User: This site mixes greasy side chains, backbone groups that need hydrogen bonds, and charges of both signs. How can one small binder satisfy them all? The target is a Rikenellaceae protein, possibly a single domain, from the acetyltransferase group that includes N-acetylases of ribosomal proteins.

Target: METIPLFGPYALRRLRTEDAPDIFASIDTQRRYLGRWLPFVADTHRIEQTRQVVAGMLADTANPVFTLRSGNAFAGLIGFKSADAARRSVEIGYWLREEQQGKGIMAAAVRTLCDLAFGEMGMRRVEIRCGTGNLPSNRIPQRLGFLRSHVELQGEQLSDGEWIDLNVYVLER

Starting 66-residue minibinder: MKFKNLEEAFELIRRLYRDFFEKRGIRPSLGSREGFKEFSEYLKKEYGKELYEYFLFYRYLRRWFR

Co-folded model of the target and the binder:
Amino acid sequence: METIPLFGPYALRRLRTEDAPDIFASIDTQRRYLGRWLPFVADTHRIEQTRQVVAGMLADTANPVFTLRSGNAFAGLIGFKSADAARRSVEIGYWLREEQQGKGIMAAAVRTLCDLAFGEMGMRRVEIRCGTGNLPSNRIPQRLGFLRSHVELQGEQLSDGEWIDLNVYVLER
Amino acid sequence: MKFKNLEEAFELIRRLYRDFFEKRGIRPSLGSREGFKEFSEYLKKEYGKELYEYFLFYRYLRRWFR
């Protein structure tokens, strides 16, 4: 599970401590784009903050996280969150660098994590939460056959203080 | 409360969050306004500052991608 090929030059690679510089550089160079829907961007000013986050993600062994790669180049982040063994449920979250949009990469990555969740992880349910106004993000679960289960009111606070609602998409097997 | 590592603290937080919302039909996400408010009050009251601070970090991590 260290490296999982997708298509062409694209692959998933298990998150490593050494990935923090790539992640921080993406945040630091694409703040307007990434910060539109990702509230942590506004709070991330120093690489040490990103190193702390990577260390925390690695410590959370129930919720593996992967970098998305285009060859050796960092393209984005995808991972599991909220793994619940009793309910056999897990959530997938993701983001992609701006220039990597529109290439089918994230749909392939999400499909791969669904296969991991339903296979090796023994899950029965995968969830994806998207801001109701974030149309590109919502297209990913729609294309993959997720059903919109409900809307979670005030499910996330953006960096400007606005509370937004989230569409909750569910895939079950 | 003492933990060997972050993983141990995170495992406890996951279990407490699940159990705290067990009877809800739909469990609030960690990032939601209601889920955060209710669970924070519970943790501070029943477990104290150290576990609450681990929860703040765990919640921050969970908001690092969508």
């Amino acid at each position: 599970m260290e490296t999982i090929p997708l298509f062409g030059p694209y692959a998933l690679r298990r998150l490593r401590t050494e990935d923090a510089p790539d992640i921080f550089a993406s945040i630091d160079t694409q703040r307007r784009y990434l910060g539109r829907w990702l509230p942590f961007v506004a709070d991330t000013h120093r690489i040490e903050q990103t190193r702390q986050v990577v260390a925390g993600m690695l410590a959370d062994t129930a919720n593996p996280v992967f970098t998305l790669r285009s060859g050796n180049a960092f393209a984005g982040l995808i991972g599991f969150k909220s793994a619940d063994a009793a309910r056999r449920s897990v959530e997938i979250g993701y983001w992609l660098r701006e220039e990597q949009q529109g290439k089918g990469i994230m749909a392939a990555a999400v499909r791969t994590l669904c296969d991991l969740a339903f296979g090796e992880m023994g899950m029965r349910r995968v969830e994806i939460r998207c801001g109701t106004g974030n149309l590109p993000s919502n297209r990913i679960p729609q294309r993959l056959g997720f059903l919109r289960s409900h809307v979670e009111l005030q499910g996330e606070q953006l960096s400007d203080g606005e509370w937004i609602d989230l569409n909750v998409y569910v895939l079950e097997r | 409360m003492k933990f060997k590592n972050l993983e141990e603290a995170f495992e406890l937080i996951r279990r407490l969050y699940r159990d705290f919302f067990e009877k809800r039909g739909i469990r609030p996400s960690l990032g939601s306004r209601e889920g955060f408010k209710e669970f924070s009050e519970y943790l501070k009251k029943e477990y104290g500052k150290e576990l609450y601070e681990y929860f703040l970090f765990y919640r921050y991590l969970r908001r690092w991608f969508r």

Model: It has to bury nonpolar surface without stranding polar groups. All structures and binding effects here are computed, not measured. Each trial makes several changes to the template, meaning the best binder so far, so no single change can take the credit or blame.

User: Which way does affinity move with Arg63Ile and Trp64Glu?

Model: Sharply downward, by prediction. Binder Arg63 loses its salt bridge to target Glu156. Binder Trp64 nestles among target Ile23, Ile27, Phe40, Val53 and Met57, while glutamate only grazes the target. A charge probably suits that oily pocket poorly.

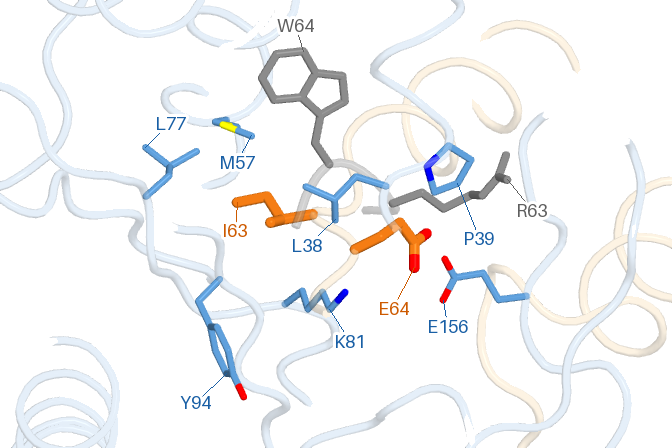
Trp64Glu and Arg63Ile near target Met57 and Glu156, with old side chains gray, new ones orange and target residues blue. Only one of the repeated predictions is pictured each time, with dashes for its possible hydrogen bonds; only those that persist from model to model count as bonds in the text.

User: Which binds more tightly, the template or a variant with Phe10Ser, Gly31Gln, Tyr58His and Tyr60Asn?

Model: The template, by a wide predicted margin. Binder position 10 lets go of target Gly56, and position 60 leaves target Phe40 and Val53. The other two positions make only glancing contact before and after. Trading aromatic rings for small polar groups likely uncovers nonpolar surface.

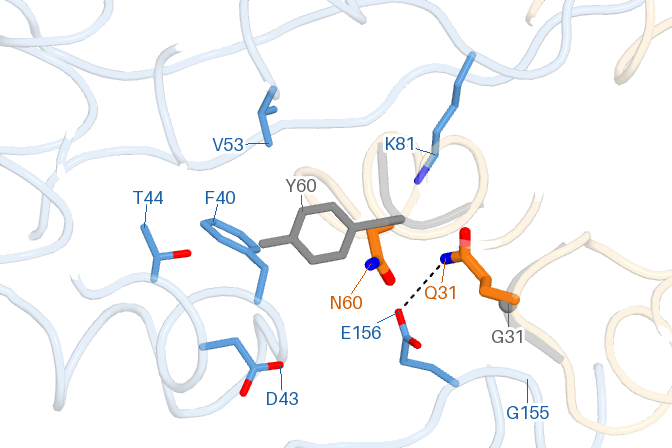
Gly31Gln and Tyr60Asn with target Phe40, Val53 and Gly155.

User: How does Tyr58Val with Phe65Val rank?

Model: Far below the template in predicted binding. Binder Tyr58 hardly engages, but Phe65 fills a pocket that includes target Met57, Val65, Leu77, Gly79 and Gly93. The variant cannot be placed reliably, so its contacts offer no explanation.

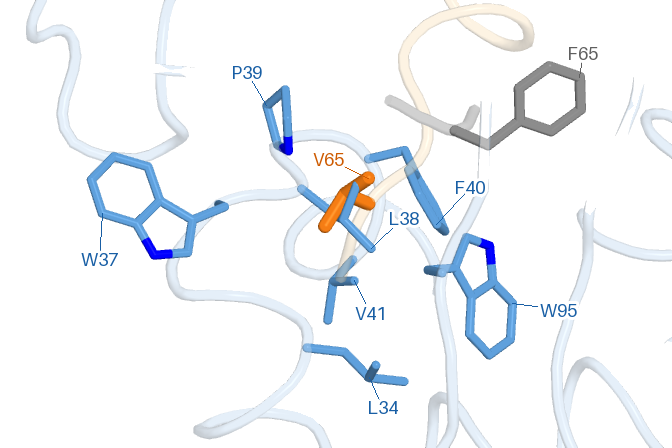
Phe65Val, overlaid on the template's pose, with target Trp37, Phe40 and Trp95.

User: Do Arg24Asp, Trp64Val, Phe65Val and Arg66Gln make the binder stick better?

Model: No, predicted binding is much worse. Binder Val64 falls short of target Ile23 and Ile27, binder Val65 reaches less of its pocket, and binder Gln66 lacks arginine's salt bridges to target Glu91 and Glu156. Binder position 24 is peripheral. The valines probably leave both pockets underfilled.

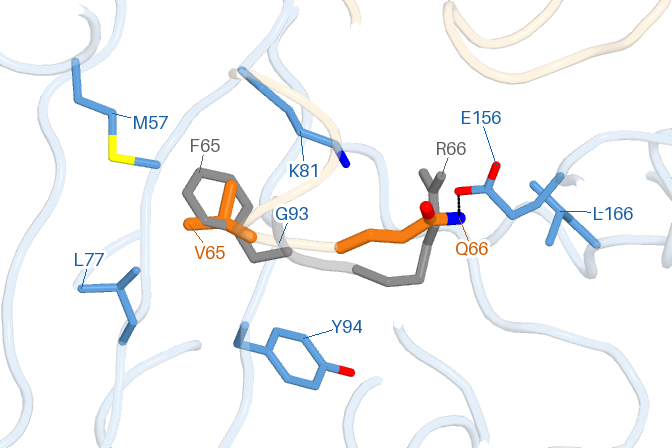
Phe65Val and Arg66Gln with target Leu77, Tyr94 and Glu156.

User: I'm considering Ser29His with Phe65Ile. Better or worse?

Model: Worse, as modelled. Binder His29 adds a hydrogen bond to target Glu91. Binder Ile65 keeps target Leu77, Gly79 and Gly93 but loses Met57, Val65 and Tyr94. Like valine, isoleucine branches next to the backbone, which may fit awkwardly here.

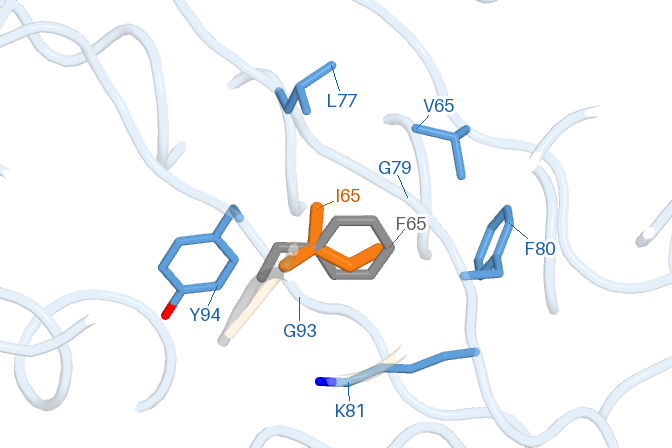
Phe65Ile with target Leu77, Gly79 and Gly93.

User: Where does affinity go with Arg27His, Tyr58His, Arg59Met and Arg62Asp?

Model: It is predicted to stay about level, so the template stands. Binder position 27 loses a salt bridge to target Asp84 but also sheds a like charge beside target Arg87. Binder Asp62 pairs with target Lys81, yet sits near the negative target Glu91. The other two positions lose only faint contacts. Gains and losses may cancel.

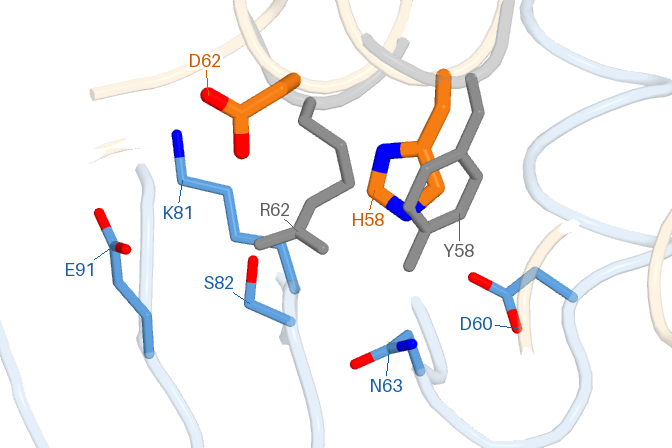
Arg62Asp and Tyr58His with target Asp60, Lys81 and Glu91.

User: Compare Ile26Lys plus Leu61Val with the template. Which holds more tightly?

Model: The variant is predicted to, and it becomes the template. Binder Val61, in the third helix, keeps target Val53 and Gly56 and adds Met57, while binder Lys26 gives up isoleucine's contact with target His150. Elsewhere, binder Glu22 gains a salt bridge to target Arg87, and binder Tyr58 a hydrogen bond to target Asp60. The shorter valine may let the helices settle together.

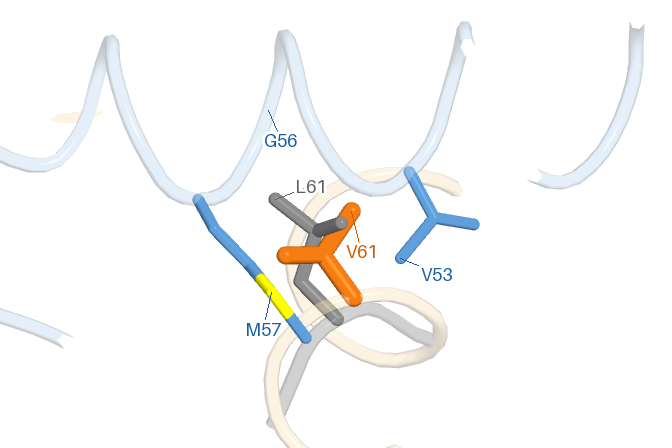
Leu61Val with target Val53, Gly56 and Met57.

User: Where do Ser29His, Phe57Thr, Trp64Met and Arg66Ile together rank?

Model: Far below the new template, by prediction. Binder Met64 misses target Ile27, Thr44 and Thr50, and binder Ile66 loses both salt bridges and the backbone bond to target Tyr94. Binder His29 drops the bonds to target Glu152, and binder Thr57 merely brushes target Gln52. Packing and polar pairing both seem to suffer.

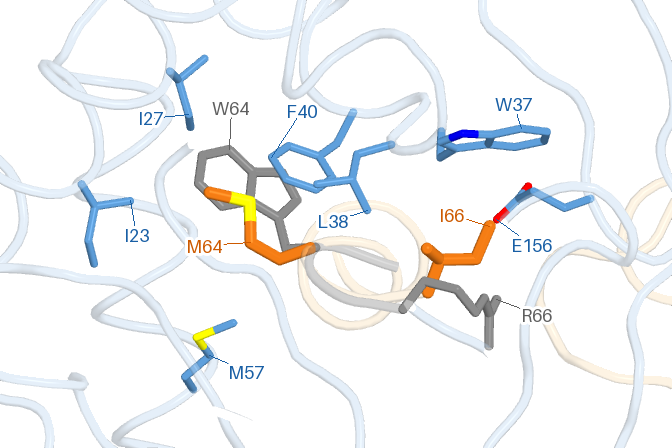
Trp64Met and Arg66Ile with target Ile27, Phe40 and Glu156.

User: Does Phe65Trp with Arg66Asn improve the grip?

Model: No, it is expected to weaken it. Binder Trp65 keeps the pocket contacts and adds target Ile78, but loses the backbone bond to target Lys81. Binder Asn66 bonds to the backbone of target Tyr94 and Arg129, which may not repay the lost salt bridges.

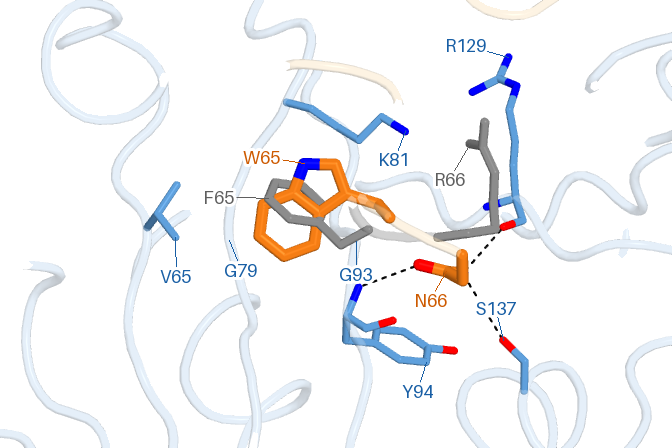
Phe65Trp and Arg66Asn with target Lys81, Tyr94 and Arg129.

User: If I order Phe10Asn with Phe65Met, is binding better or worse?

Model: Worse, in the prediction. Binder Phe10 lies against target Gly56, Ala59 and Asp60, a patch that asparagine scarcely reaches. Binder Met65 stays in the pocket, gaining target Ile78 while losing Met57 and Tyr94. The missing ring at position 10 is a plausible cost.

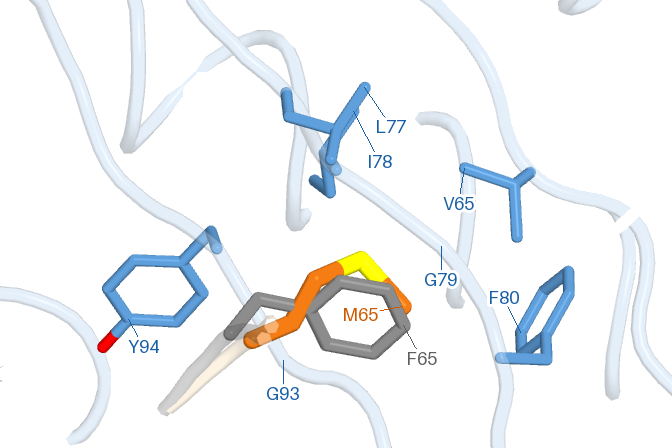
Phe65Met with target Val65, Leu77 and Ile78.

User: Which direction does affinity take with Glu22Gln and Phe65Asn?

Model: Downward, as computed. Binder Gln22 still touches target Arg87 but cannot form the salt bridge. Binder Asn65 bonds to the backbone of target Gly79 and gives up the ring's packing, probably a poor trade in a nonpolar pocket.

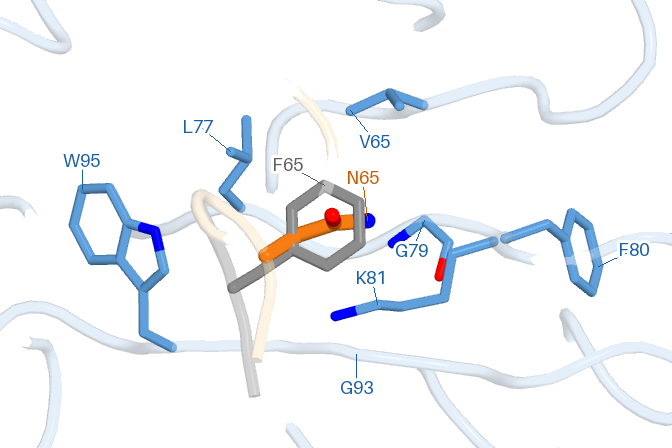
Phe65Asn with target Leu77, Gly79 and Lys81.

User: Between the template and Phe10Arg with Arg33His, which binds more tightly?

Model: The template is predicted to, by far. There, binder Phe10 covers the surface around target Gly56, and binder Arg33 rests against target Gln154 and Trp163. The variant has no trustworthy bound structure, so what replaces those contacts is unknown.

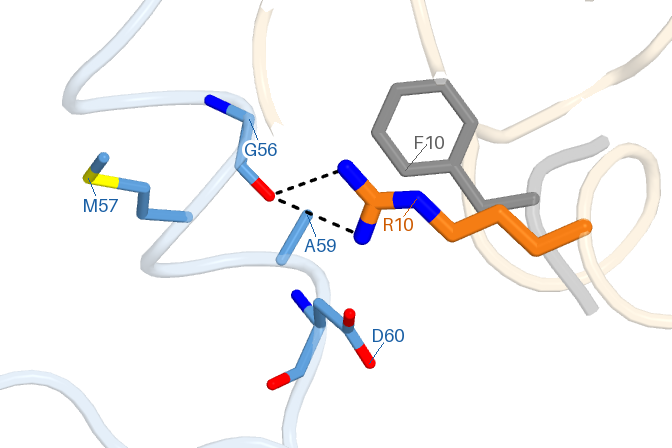
Phe10Arg with target Gly56, Ala59 and Asp60.

User: How should I rank Leu6Ala, Glu7Gly, Gly31Leu and Val61Leu?

Model: Below the template in modelled binding. Binder Ala6 and Gly7 only skim target Ala59, and the hydrogen bond to target Thr61 disappears. Glycine may also loosen the first helix. Restoring binder Leu61 loses target Met57, consistent with valine fitting better, while binder position 31 stays marginal.

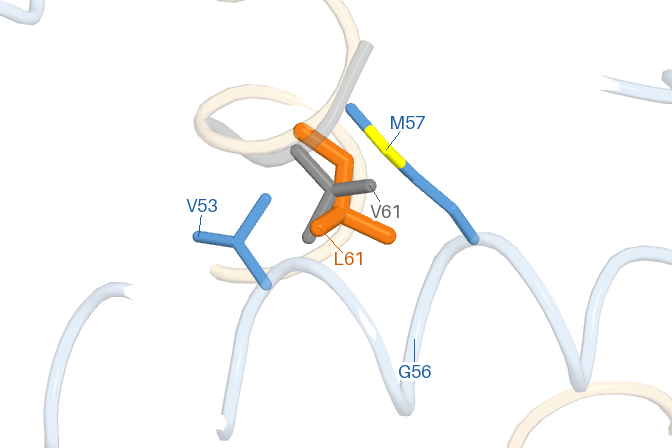
Val61Leu with target Val53, Gly56 and Met57.

User: Do Phe10Trp, Glu22Leu, Arg27Trp and Gly31Tyr help it stick?

Model: No, predicted binding drops. Binder Trp10 misses target Ala59, and binder Leu22 loses the salt bridge to target Arg87, although binder Trp27 removes a like charge there. Binder Tyr31 reaches target Lys81, but its neighbour Ser32 loses a backbone bond to target Gly155. Extra bulk apparently does not replace those pairings.

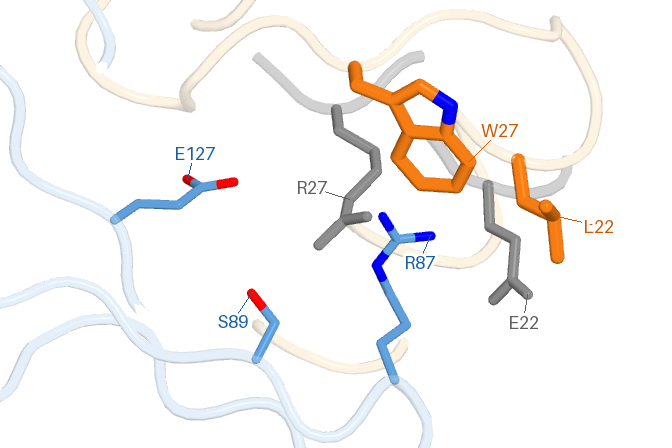
Arg27Trp and Glu22Leu with target Arg87, Ser89 and Glu127.

User: Is Phe10Asn with Arg62Leu a better or worse binder?

Model: Much worse, by prediction. Binder Asn10 again loses the ring's packing. Binder Leu62 keeps its backbone bond to target Lys81 but lacks arginine's salt bridge to target Asp60 and bond to the backbone of target Phe80. Binder Tyr58 also releases target Asp60, so losses around that aspartate may add up.

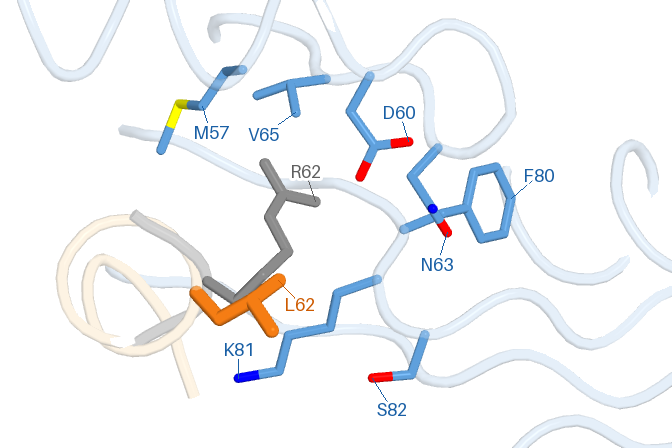
Arg62Leu with target Asp60, Phe80 and Lys81.

User: Which way does affinity move with Glu7Lys, Arg18Asn, Arg33Lys and Phe65Leu?

Model: Upward, as predicted, and all four changes enter the template. Binder Asn18 bonds to the backbone of target Ala83 and touches Asp84, where arginine hardly engages. Binder Lys7 touches target Thr61 without glutamate's hydrogen bond, and binder Lys33 preserves arginine's contacts. Binder Leu65 covers less than phenylalanine but sits against target Leu77, Ile78, Gly79 and Gly93, keeping the backbone bond to Lys81. An aromatic ring therefore seems dispensable there.

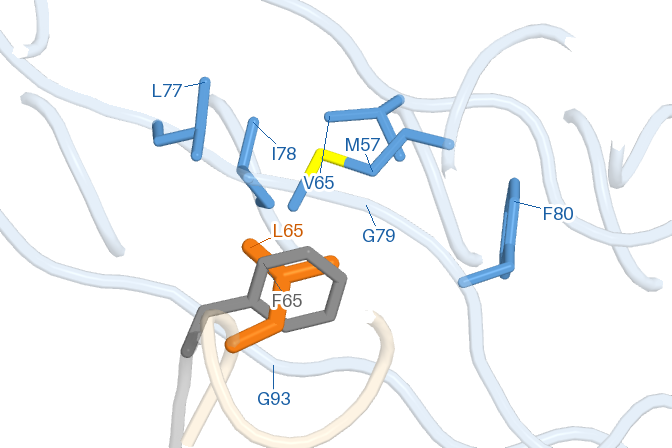
Phe65Leu with target Leu77, Ile78, Gly79 and Gly93.

User: Which is tighter, this template or one with Lys7Leu, Glu22Asp, Val61Thr and Arg63Lys?

Model: The template, as modelled. Binder Leu7 loosens from target Thr61, binder Thr61 loses target Met57, and binder Lys63 drops the salt bridge to target Glu156. Binder Asp22 gains one with target Arg87, apparently too little to compensate.

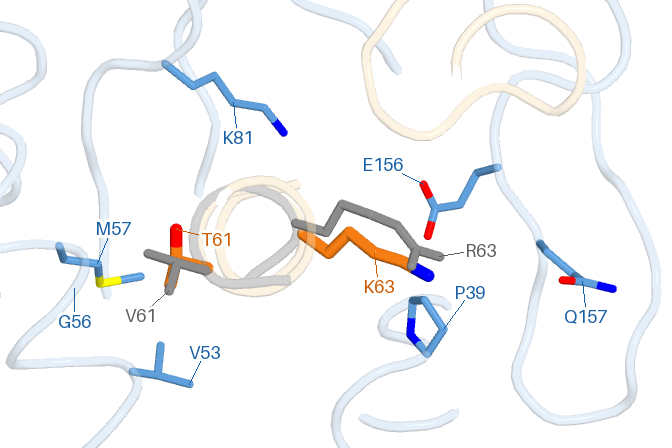
Val61Thr and Arg63Lys with target Val53, Met57 and Glu156.

User: Which design is best overall?

Model: The one carrying Glu7Lys, Arg18Asn, Ile26Lys, Arg33Lys, Leu61Val and Phe65Leu. It is predicted to bind far better than the start, with a confidently modelled interface.

Its sequence: MKFKNLKEAFELIRRLYNDFFEKRGKRPSLGSKEGFKEFSEYLKKEYGKELYEYFLFYRYVRRWLR

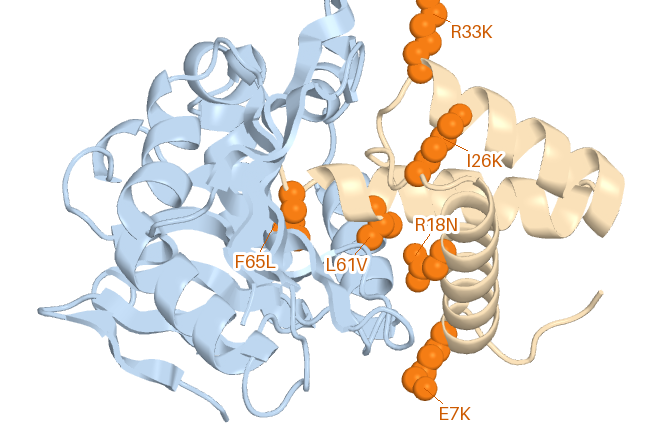
The whole final complex, with the target pale blue, the binder pale orange and side chains that differ from the start as orange spheres.

User: What does this target want from a binder?

Model: Allowing for the changes coming in groups, the predictions favor an interface carried by the binder's C-terminal end. That means compact, nonpolar Val61 against the target helix, large Trp64 in the pocket by target Phe40, and leucine or phenylalanine at 65 over the target strands. They favor arginines around this core, with binder position 62 pairing with target Asp60, 63 with target Glu156, and 66 with target Glu91 and Glu156. Aspartate at binder position 62 also appears tolerated, paired with target Lys81.

Further out, they favor binder Phe10 over target Gly56, and backbone hydrogen bonds from binder positions 29, 32 and 33. They disfavor designs that replace binder Phe10 or Trp64, put valine, isoleucine or asparagine at 65, or give up the salt bridges at 63 and 66.